The target is a trimeric LpxA-like protein from Aspergillus.

Target sequence: MDYGYNVKVGEGAFINFDCVIIDTCLVTIGARTLFGPKVNLYSGTHPLDPAVRKGLEGPESGKEIHIGEDCWLAGNVTVLPGVTIGKGAVIGAGSAVTKVRIHDGLPINCPGGHGC

Starting minibinder sequence: GKGMSKKKAKKVQAKVLKLAKKSFKDLKKYLKSPEALEDVAEAAEAGELSREVYMLLWEAMDDVAVEYAEAGDKKKFRNLMNAYRRVMKAAQQ

Computed backbone of the complex, before any changes:
């Protein structure tokens, strides 16, 4: 599986089956970080409504995703644009990670598909 | 020695299936044993695990990882992560 030019994968990181990485903006994945199956990283969104494309704040921007080292993202985790996940975090299966997670060194669990 | 026999690897696969049929909790309990982690990793490396067994292992290992992280058990978490990496690498061969 090829990743785009805007993905940086740390040494020893391991990406399981059927993961999707949208690299509209930079996506970094720290060393030794593990993805379960079907993890999705979306660094960008593209508005589907042409009327939203209006000027200086054009809607085509994305936001970088940074995943620290030694993390474990369980299966079916989805990470949205602009999310930073601190090192050592463990994200429970089926979670949607929608907020910046900058707390280093502390395991983070968002089980059951709940947004963090 | 390196390399689990195909016969032994098939017995490991059968054990995972049997435990999962009994309960997911029993499969998770089995995977908390370092010996079991070594057995499943070696069975994966021997090429004898079906896709169904891989999916069961990943689902159970993901859950156990969350439990170890919540408990702060860094050693067990690292051992589980290492076995998970071996299983993933084998599945991609």
């Amino acid at each position: 599986m090829d990743y785009g030019y805007n993905v940086k994968v740390g040494e020893g990181a391991f990406i399981n089956f059927d993961c999707v990485i949208i690299d509209t903006c930079l996506v970094t994945i720290g060393a030794r970080t593990l993805f379960g199956p079907k993890v999705n990283l979306y660094s960008g969104t593209h508005p589907l409504d042409p009327a939203v494309r209006k000027g200086l704040e054009g809607p085509e921007s994305g936001k970088e995703i940074h995943i620290g080292e030694d993390c474990w993202l369980a299966g079916n985790v989805t990470v949205l644009p602009g999310v930073t996940i601190g090192k050592g975090a463990v994200i429970g299966a089926g979670s949607a990670v929608t907020k910046v997670r900058i707390h280093d060194g502390l395991p983070i669990n968002c089980p059951g598909g709940h947004g963090c | 020695g390196k390399g689990m026999s195909k016969k032994k690897a098939k017995k490991v696969q059968a054990k995972v299936l049997k435990l999962a049929k009994k309960s997911f909790k029993d499969l998770k309990k089995y995977l908390k044993s370092p010996e079991a982690l070594e057995d499943v990793a070696e069975a994966a490396e021997a090429g004898e695990l079906s896709r169904e067994v891989y999916m069961l292992l990943w689902e159970a290992m993901d859950d156990v990882a969350v439990e170890y992280a919540e408990a702060g058990d860094k050693k067990k978490f690292r051992n589980l992560m290492n076995a998970y990496r071996r299983v993933m690498k084998a599945a991609q061969q």

Every structure and binding effect described here is predicted by computation, and none has been measured in a laboratory.

Do the binder changes L80K, M81R and A91I tend to improve or spoil predicted binding? In the starting design, our parent sequence, Leu80 and Met81 both rest against the target's Trp72. Met81 also touches target Leu34, and the binder's Ala91 meets target Phe17.

Together they are predicted to spoil it, so the parent stays. The variant cannot be placed reliably on the target, which leaves its contacts unknown. Two new positive charges beside a nonpolar patch may be costly, but so may the extra bulk at position 91.

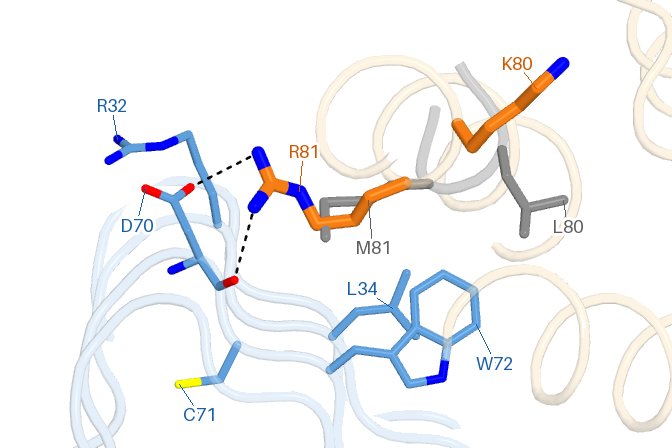
M81R and L80K near target Arg32, Leu34, Asp70 and Trp72, with old side chains in gray, new ones in orange and target residues in blue. Here and below, any dashes link polar atoms that lie close in one sampled model; some don't hold up in repeat predictions, and the text doesn't count them.

Is the combination of D62S, M88I and K89I likely to be harmful? The binder's Asp62 hydrogen-bonds to target Trp72 and the backbone of Gly75, and touches Ala74. The binder's Met88 lies against target Phe14, Asn16 and Leu34, while its Lys89 also leans on Phe14.

Yes, it is predicted to be harmful, and it is set aside. No dependable bound structure emerges. Serine is shorter than aspartate and uncharged, so it may miss those hydrogen bonds, though either isoleucine could share the blame.

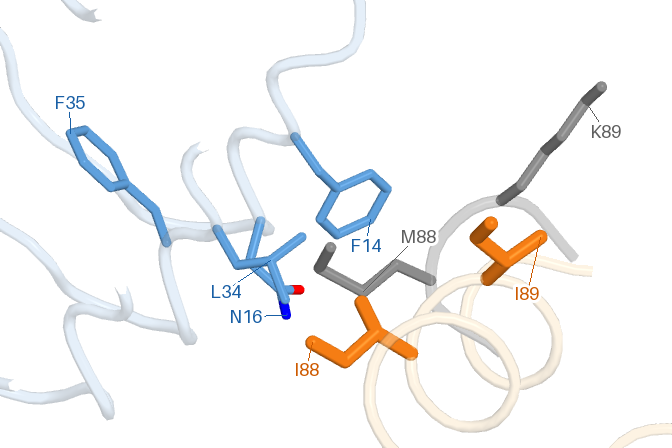
M88I and K89I beside target Phe14, Asn16 and Leu34.

Should the variant with M55E and M81R be considered a downgrade from the parent sequence? The binder's Met55 only grazes target Pro37, while its Met81 sits against target Leu34 and Trp72.

No, it is a large predicted upgrade, and both changes enter the parent. Glu55 makes no lasting contact with the target. Arg81 keeps methionine's partners, forms a salt bridge with target Asp70, and lies along target Arg32, hydrogen-bonding to its backbone despite their like charges. Elsewhere, binder Val66 loses touch with target Asn109. Arginine's long stem and charged tip plausibly suit this border between nonpolar and charged surface, but we cannot credit either change alone.

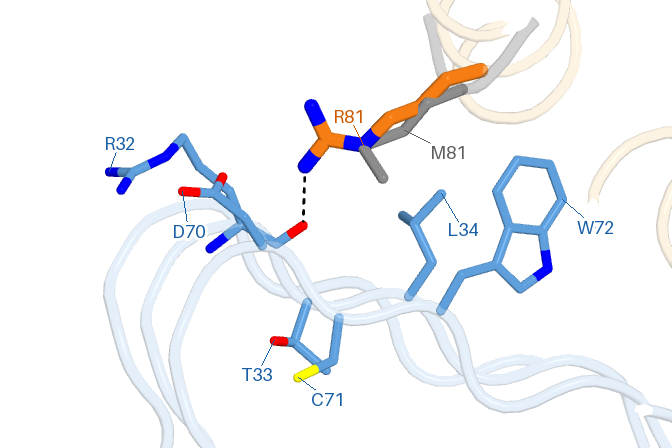
M81R among target Arg32, Leu34, Asp70 and Trp72.

Suppose we are deciding whether to order Y84T: is it expected to bind better or worse than the parent sequence? In the parent, Tyr84 hydrogen-bonds to target Asn16 and presses against target Trp72.

Worse: predicted binding drops, and tyrosine stays. Threonine still touches Trp72 but loses the hydrogen bond. New contacts from binder Val66 to target Asn109 and from binder Ala69 to target Pro107 do not make up the difference. The site probably needs tyrosine's length to reach both partners at once.

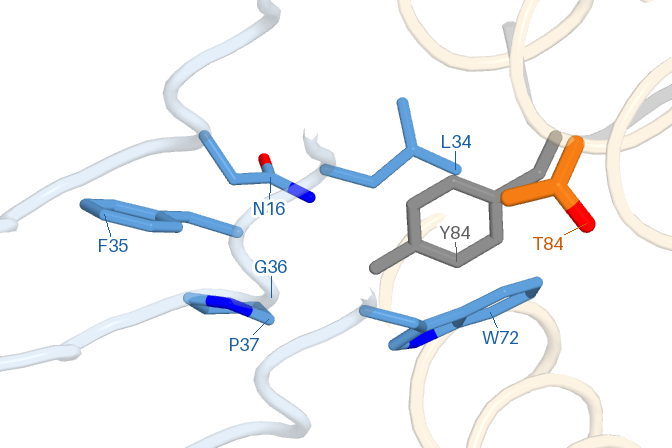
Y84T with target Asn16, Leu34 and Trp72.

F77A with Y84N: keep or toss? The binder's Phe77 covers target Trp72 and Val90, and its Tyr84 spans target Trp72 and Asn16.

Toss, since computed binding worsens greatly. The variant has no trustworthy placement from which to read contacts. A reasonable inference is that removing both aromatic rings strips away much of the nonpolar cover around Trp72.

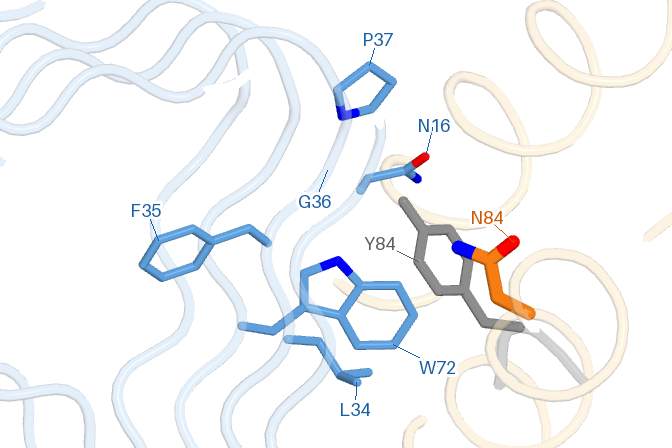
Y84N, with the variant laid onto the earlier design's pose, near target Asn16, Leu34 and Trp72.

Does M88F tend to improve modelled binding or spoil it? In the parent sequence, Met88 nestles against the target's Phe14 and Asn16.

The prediction is that it spoils binding, so methionine remains. Phenylalanine keeps both partners and adds target Ile15 and Phe17, while target Leu34 gains a contact with binder Tyr84 and loses one with binder Arg85. These contacts do not readily explain the decline. Perhaps flexible methionine fits here with less disturbance to its neighbours than a rigid ring.

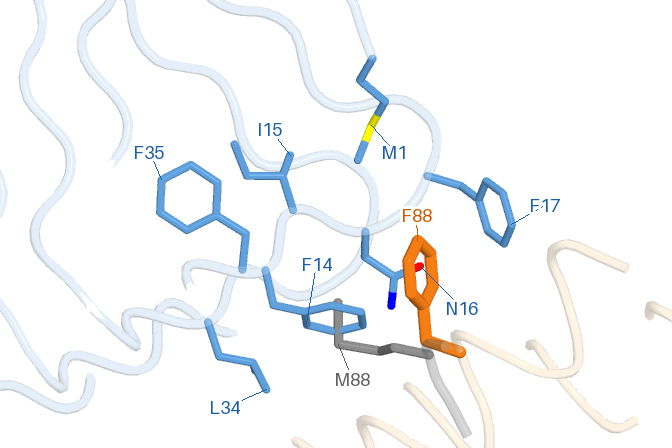
M88F against target Phe14, Ile15, Asn16 and Phe17.

Are A69V, F77Q and R81E together likely to harm binding? The binder's Ala69 touches target Val90, and its Phe77 touches both Val90 and Trp72. Its Arg81 contacts target Arg32, Leu34 and Trp72 and pairs with Asp70.

Yes, harm is predicted, and the parent is unchanged. Val69 adds a contact with target Pro107, but Gln77 leaves Trp72 and only brushes Val90. Glu81 holds on to Leu34 and Trp72 while giving up Arg32 and the salt bridge. The missing ring, or an acid placed near Asp70, could account for the loss.

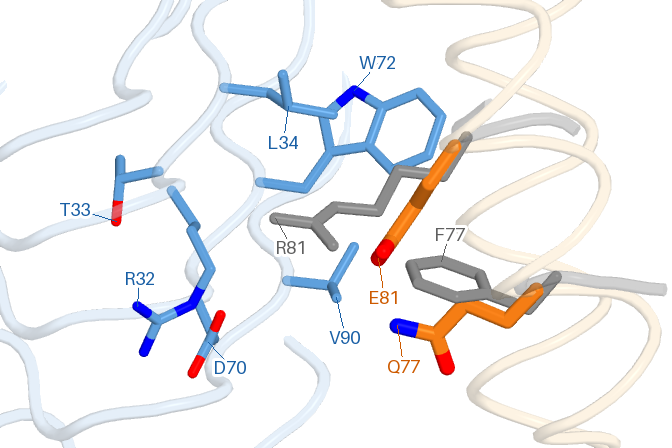
R81E and F77Q near target Arg32, Asp70, Trp72 and Val90.

Would W58T with D62W count as a downgrade from the parent sequence? The binder's Trp58 lies over target Asn16 and Pro37. One helical turn along, Asp62 touches target Ala74 and hydrogen-bonds to Trp72 and the Gly75 backbone.

Yes, it is a severe downgrade in predicted binding and goes no further. The bound arrangement is too uncertain to interpret. Tryptophan probably cannot fit where the small aspartate accepts hydrogen bonds, and threonine may leave a gap at position 58.

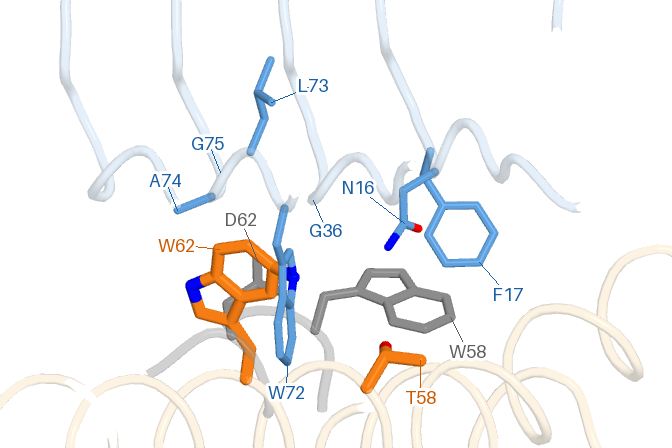
D62W and W58T facing target Asn16, Trp72, Ala74 and Gly75.

If we ordered the variant with A65K, L80Q and A91L, would it be expected to bind better or worse than the parent sequence? The binder's Ala65 and Leu80 meet target Trp72 from neighbouring helices, and its Ala91 touches target Phe17.

Much worse: modelled binding drops steeply, and we keep the parent. With no credible complex to inspect, we can only infer that a long, charged lysine and a polar glutamine suit the snug surroundings of Trp72 poorly. The larger residue at position 91 may contribute too.

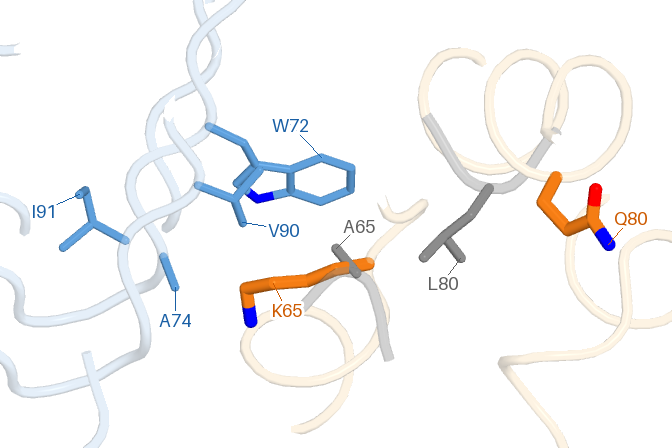
A65K and L80Q, with the variant laid onto the earlier design's pose, near target Trp72, Ala74 and Val90.

R81N: keep or toss, as far as binding goes? Recall that the binder's Arg81 touches target Arg32, Leu34 and Trp72, with a hydrogen bond to the Arg32 backbone and a salt bridge to Asp70.

Either would do, because predicted binding is about the same, and the parent retains arginine. Asn81 touches only Trp72, while binder Tyr84 picks up Leu34. The salt bridge therefore looks dispensable, perhaps because repulsion from Arg32 offsets it. That should make us wary of attributing the earlier gain from M55E and M81R to arginine's new contacts.

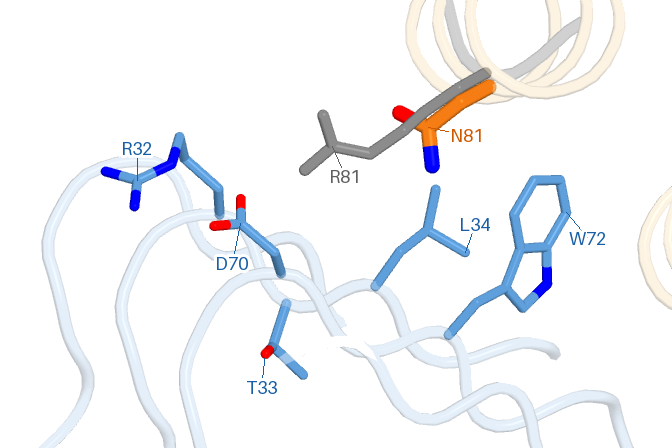
R81N alongside target Arg32, Leu34, Asp70 and Trp72.

Can you tell whether R51V, E70R and Y84Q tend to improve or spoil computed binding? The binder's Arg51 just skims target Phe17, and its Glu70 has no persistent partner. Its Tyr84 links target Asn16 and Trp72.

They are predicted to spoil it badly, and none is carried forward. No clear binding geometry results. Tyr84 has the most substantial contacts of the three, so losing its ring is the natural suspect, although the two changes in charge could also matter.

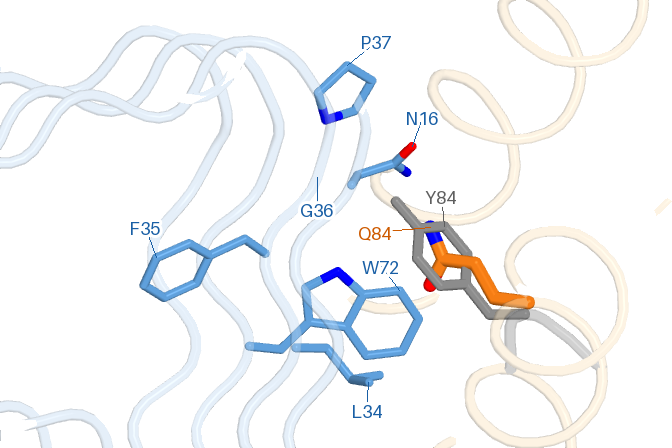
Y84Q, with the variant laid onto the earlier design's pose, beside target Asn16, Pro37 and Trp72.

Is L80F with R85K likely to hurt binding? The binder's Leu80 rests on target Trp72. Its Arg85 lies across target Phe14 and Leu34 and hydrogen-bonds to the backbones of Gly12 and Arg32.

Yes, the predicted harm is large, so the parent stands. Phe80, though bigger than leucine, hardly reaches Trp72. Lys85 preserves the charge and the nonpolar contacts but loses the backbone hydrogen bonds. Both changes look conservative, yet shape seems to count: arginine's forked tip can bridge separate backbone groups more readily than lysine's single amine. How the cost divides between them is unknown.

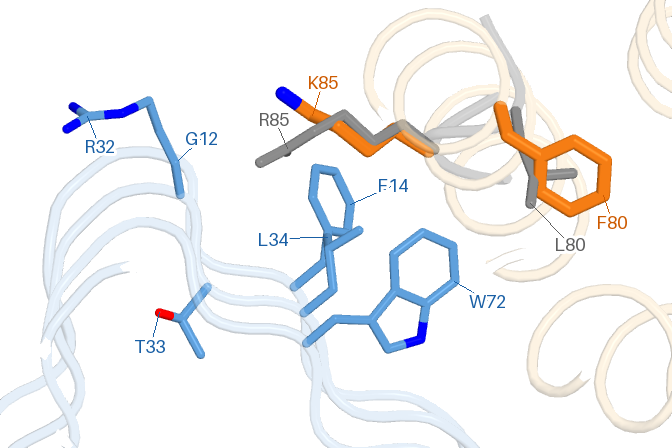
R85K and L80F with target Gly12, Phe14, Arg32, Leu34 and Trp72.

Should we regard W58H, D62G and R81Y as a downgrade from the parent sequence? The binder's Trp58 covers target Asn16 and Pro37, and its Asp62 engages target Trp72, Ala74 and Gly75. Its Arg81 sits among target Arg32, Leu34, Asp70 and Trp72.

Yes, the computed downgrade is large, and we drop all three. The new contacts cannot be assigned with confidence. Glycine lacks a side chain for aspartate's hydrogen bonds and tends to loosen helices, making D62G a plausible cause, though this trial does not isolate it.

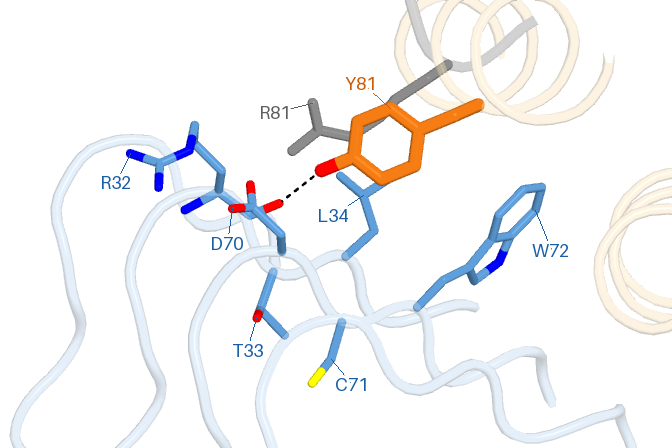
R81Y near target Arg32, Leu34, Asp70 and Trp72.

Before ordering a variant with D63I, E70A and Y84H, can you say whether its predicted binding is better or worse than the parent sequence's? The binder's Asp63 makes glancing contact with target Ala93, and its Glu70 holds nothing steadily. Its Tyr84 reaches target Asn16 and Trp72.

Far worse: predicted binding falls sharply, and the parent stays. This variant also lacks a well-defined position on the target. Histidine is aromatic but shorter than tyrosine and may fail to span the same partners. Removing two acidic side chains could add to the loss.

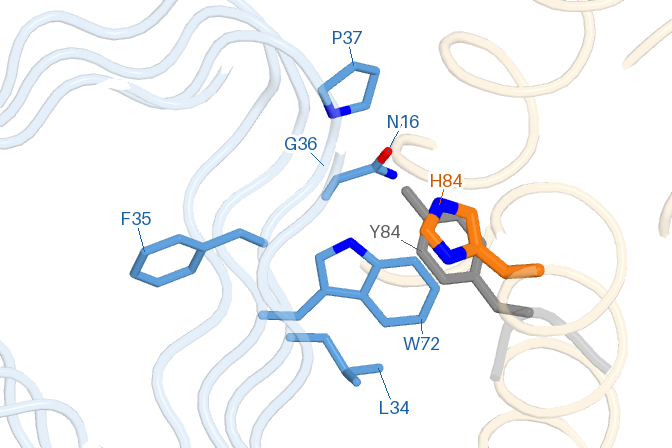
Y84H beside target Asn16, Leu34 and Trp72.

V66F: do we keep it or toss it? In the parent sequence, Val66 has only faint contact with the target's Val90 and Gly92.

Keep it, because predicted binding improves, and Phe66 joins the parent. The ring settles onto target Gly92, Pro107, Ile108 and Asn109, while binder Arg81 loses its hydrogen bond to the target's Arg32 backbone. This single change earns the credit. Glycine leaves open space on a surface, and phenylalanine probably fills room that valine is too short to use.

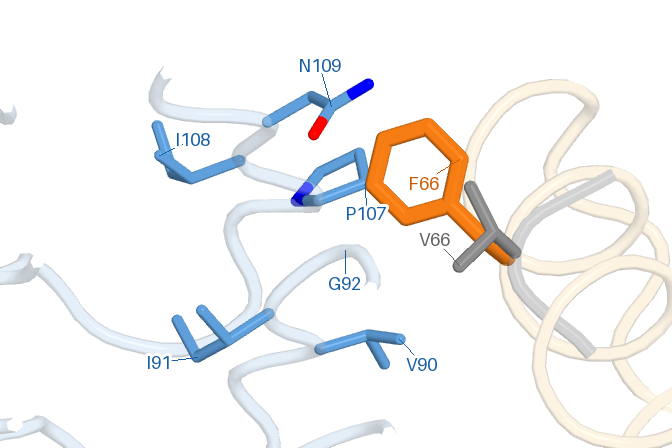
V66F among target Val90, Gly92, Pro107, Ile108 and Asn109.

Would you say that A69M tends to improve or spoil predicted binding? The binder's Ala69, a turn along the helix from Phe66, touches target Val90.

It spoils modelled binding, so alanine is retained. Methionine keeps Val90 and extends to target Gly105 and Pro107, so the contacts alone do not explain the result. Possibly pinning down a long, flexible side chain costs more than these additions return.

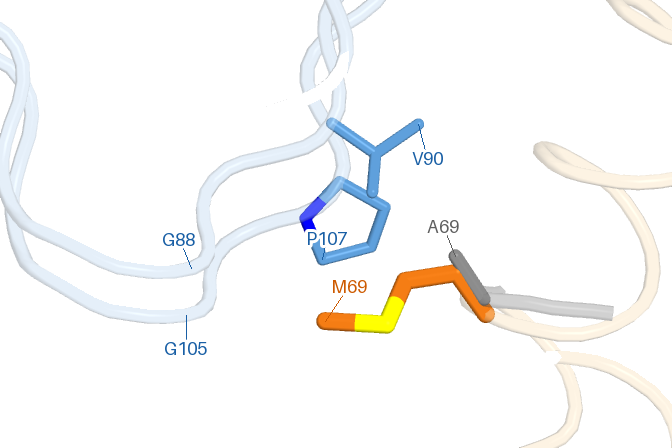
A69M near target Val90, Gly105 and Pro107.

Is a variant with F66I, Y84E and Q92I likely to suffer in binding? The binder's Phe66 covers target Gly92 and Pro107 through Asn109, and its Tyr84 joins target Asn16 and Trp72. Its Gln92 hydrogen-bonds to the backbone of target Ile15.

Yes, it is predicted to suffer greatly and is discarded. There is no reliable structure to examine, but both rings have already outperformed smaller residues in single changes. Losing them together, while bringing a negative charge to a largely nonpolar patch, is a likely explanation.

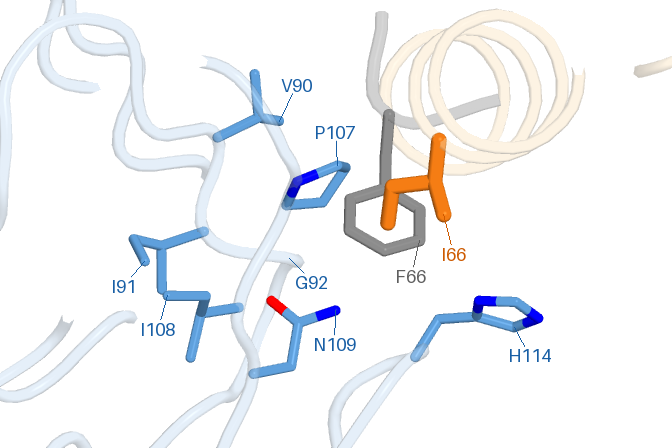
F66I with target Val90, Gly92, Pro107 and Asn109.

Should R85D be considered a downgrade from the parent sequence? The binder's Arg85 stretches over target Phe14 and Leu34 and hydrogen-bonds to the backbones of Gly12 and Arg32.

Yes, a major one by prediction, and arginine stays. Asp85 touches only Phe14. Binder Tyr84 and Met88 gain contact with Leu34, and binder Arg81 regains its bond to the Arg32 backbone, without rescuing the variant. Aspartate is short and cannot donate hydrogen bonds to backbone carbonyls. Lysine also loses these bonds, which suggests that this site wants arginine's particular reach and geometry.

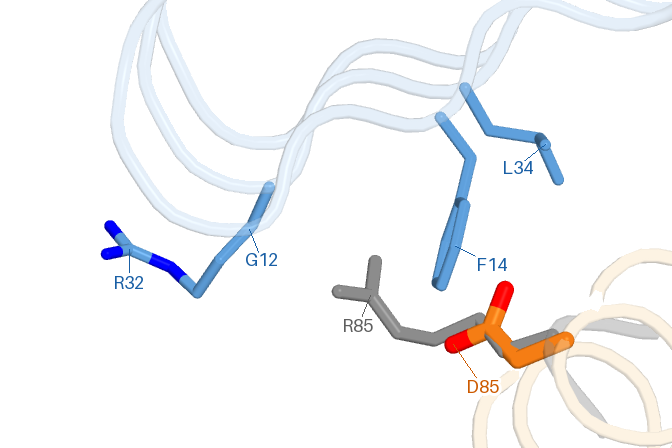
R85D facing target Gly12, Phe14, Arg32 and Leu34.

Imagine ordering the variant with Y54M, W58F and Q92F: is it predicted to bind better or worse than the parent sequence? The binder's Tyr54 has no stable target contact, and its Trp58 now covers target Asn16, Phe17 and Pro37. Its Gln92 bonds to the backbone of target Ile15.

Better: predicted binding improves, and all three changes are carried forward. Met54 reaches Phe17, Phe58 keeps tryptophan's partners, and Phe92 trades the hydrogen bond for contact with Asn16 and Phe17. Binder Glu55 also meets Phe17, though near the like charge of target Asp18, and binder Tyr84 gains target Leu34. Fuller burial of Phe17 probably helps, but no one change can be singled out.

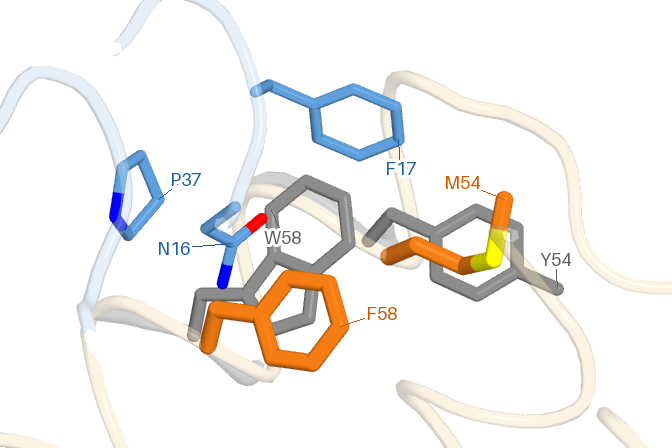
W58F and Y54M around target Asn16, Phe17 and Pro37.

The best design overall carries Y54M, M55E, W58F, V66F, M81R and Q92F. It is predicted to bind far better than the starting design, and its interface is modelled with confidence.

Final sequence: GKGMSKKKAKKVQAKVLKLAKKSFKDLKKYLKSPEALEDVAEAAEAGELSREVMELLFEAMDDVAFEYAEAGDKKKFRNLRNAYRRVMKAAFQ

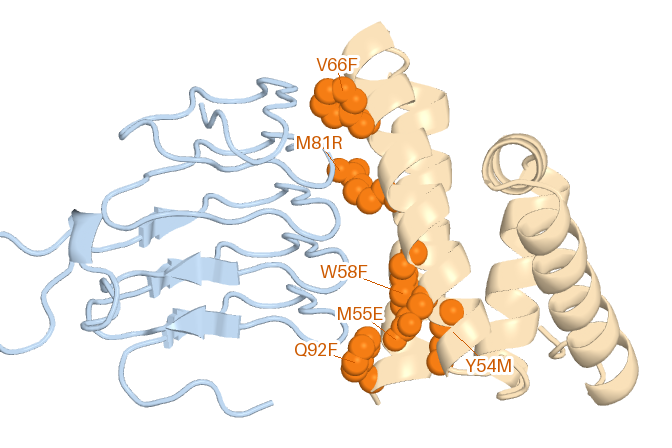
The whole final complex, with the target in pale blue, the binder in pale orange and side chains that differ from the start as orange spheres.

What, then, does this target want from a binder? The predictions favor two helices that lay nonpolar side chains over its loops. Target Trp72 is surrounded by the binder's small Ala65, aliphatic Leu80 and aromatic Phe77 and Tyr84. A phenylalanine at binder position 66 suits the surface around target Gly92 and Pro107. Target Phe17 is covered by binder Met54, Phe58 and Phe92, favored as a group, with binder Arg51 alongside forming a salt bridge to target Asp18.

The predictions also favor a few precisely placed polar groups on the binder: tyrosine at 84 for target Asn16, and arginine at 85 for the target backbone at Gly12 and Arg32. Aspartate at 62, bonding to target Trp72 and Gly75, appears valuable too, although that evidence comes only from combined changes. Binder position 81 accepts arginine or asparagine about equally.

They weigh against shortening Tyr84 or replacing Arg85 and, less certainly, against polar residues at binder positions 65, 77 and 80. They also discourage adding bulk simply to touch more of the target, since alanine outperforms methionine at 69 and methionine outperforms phenylalanine at 88.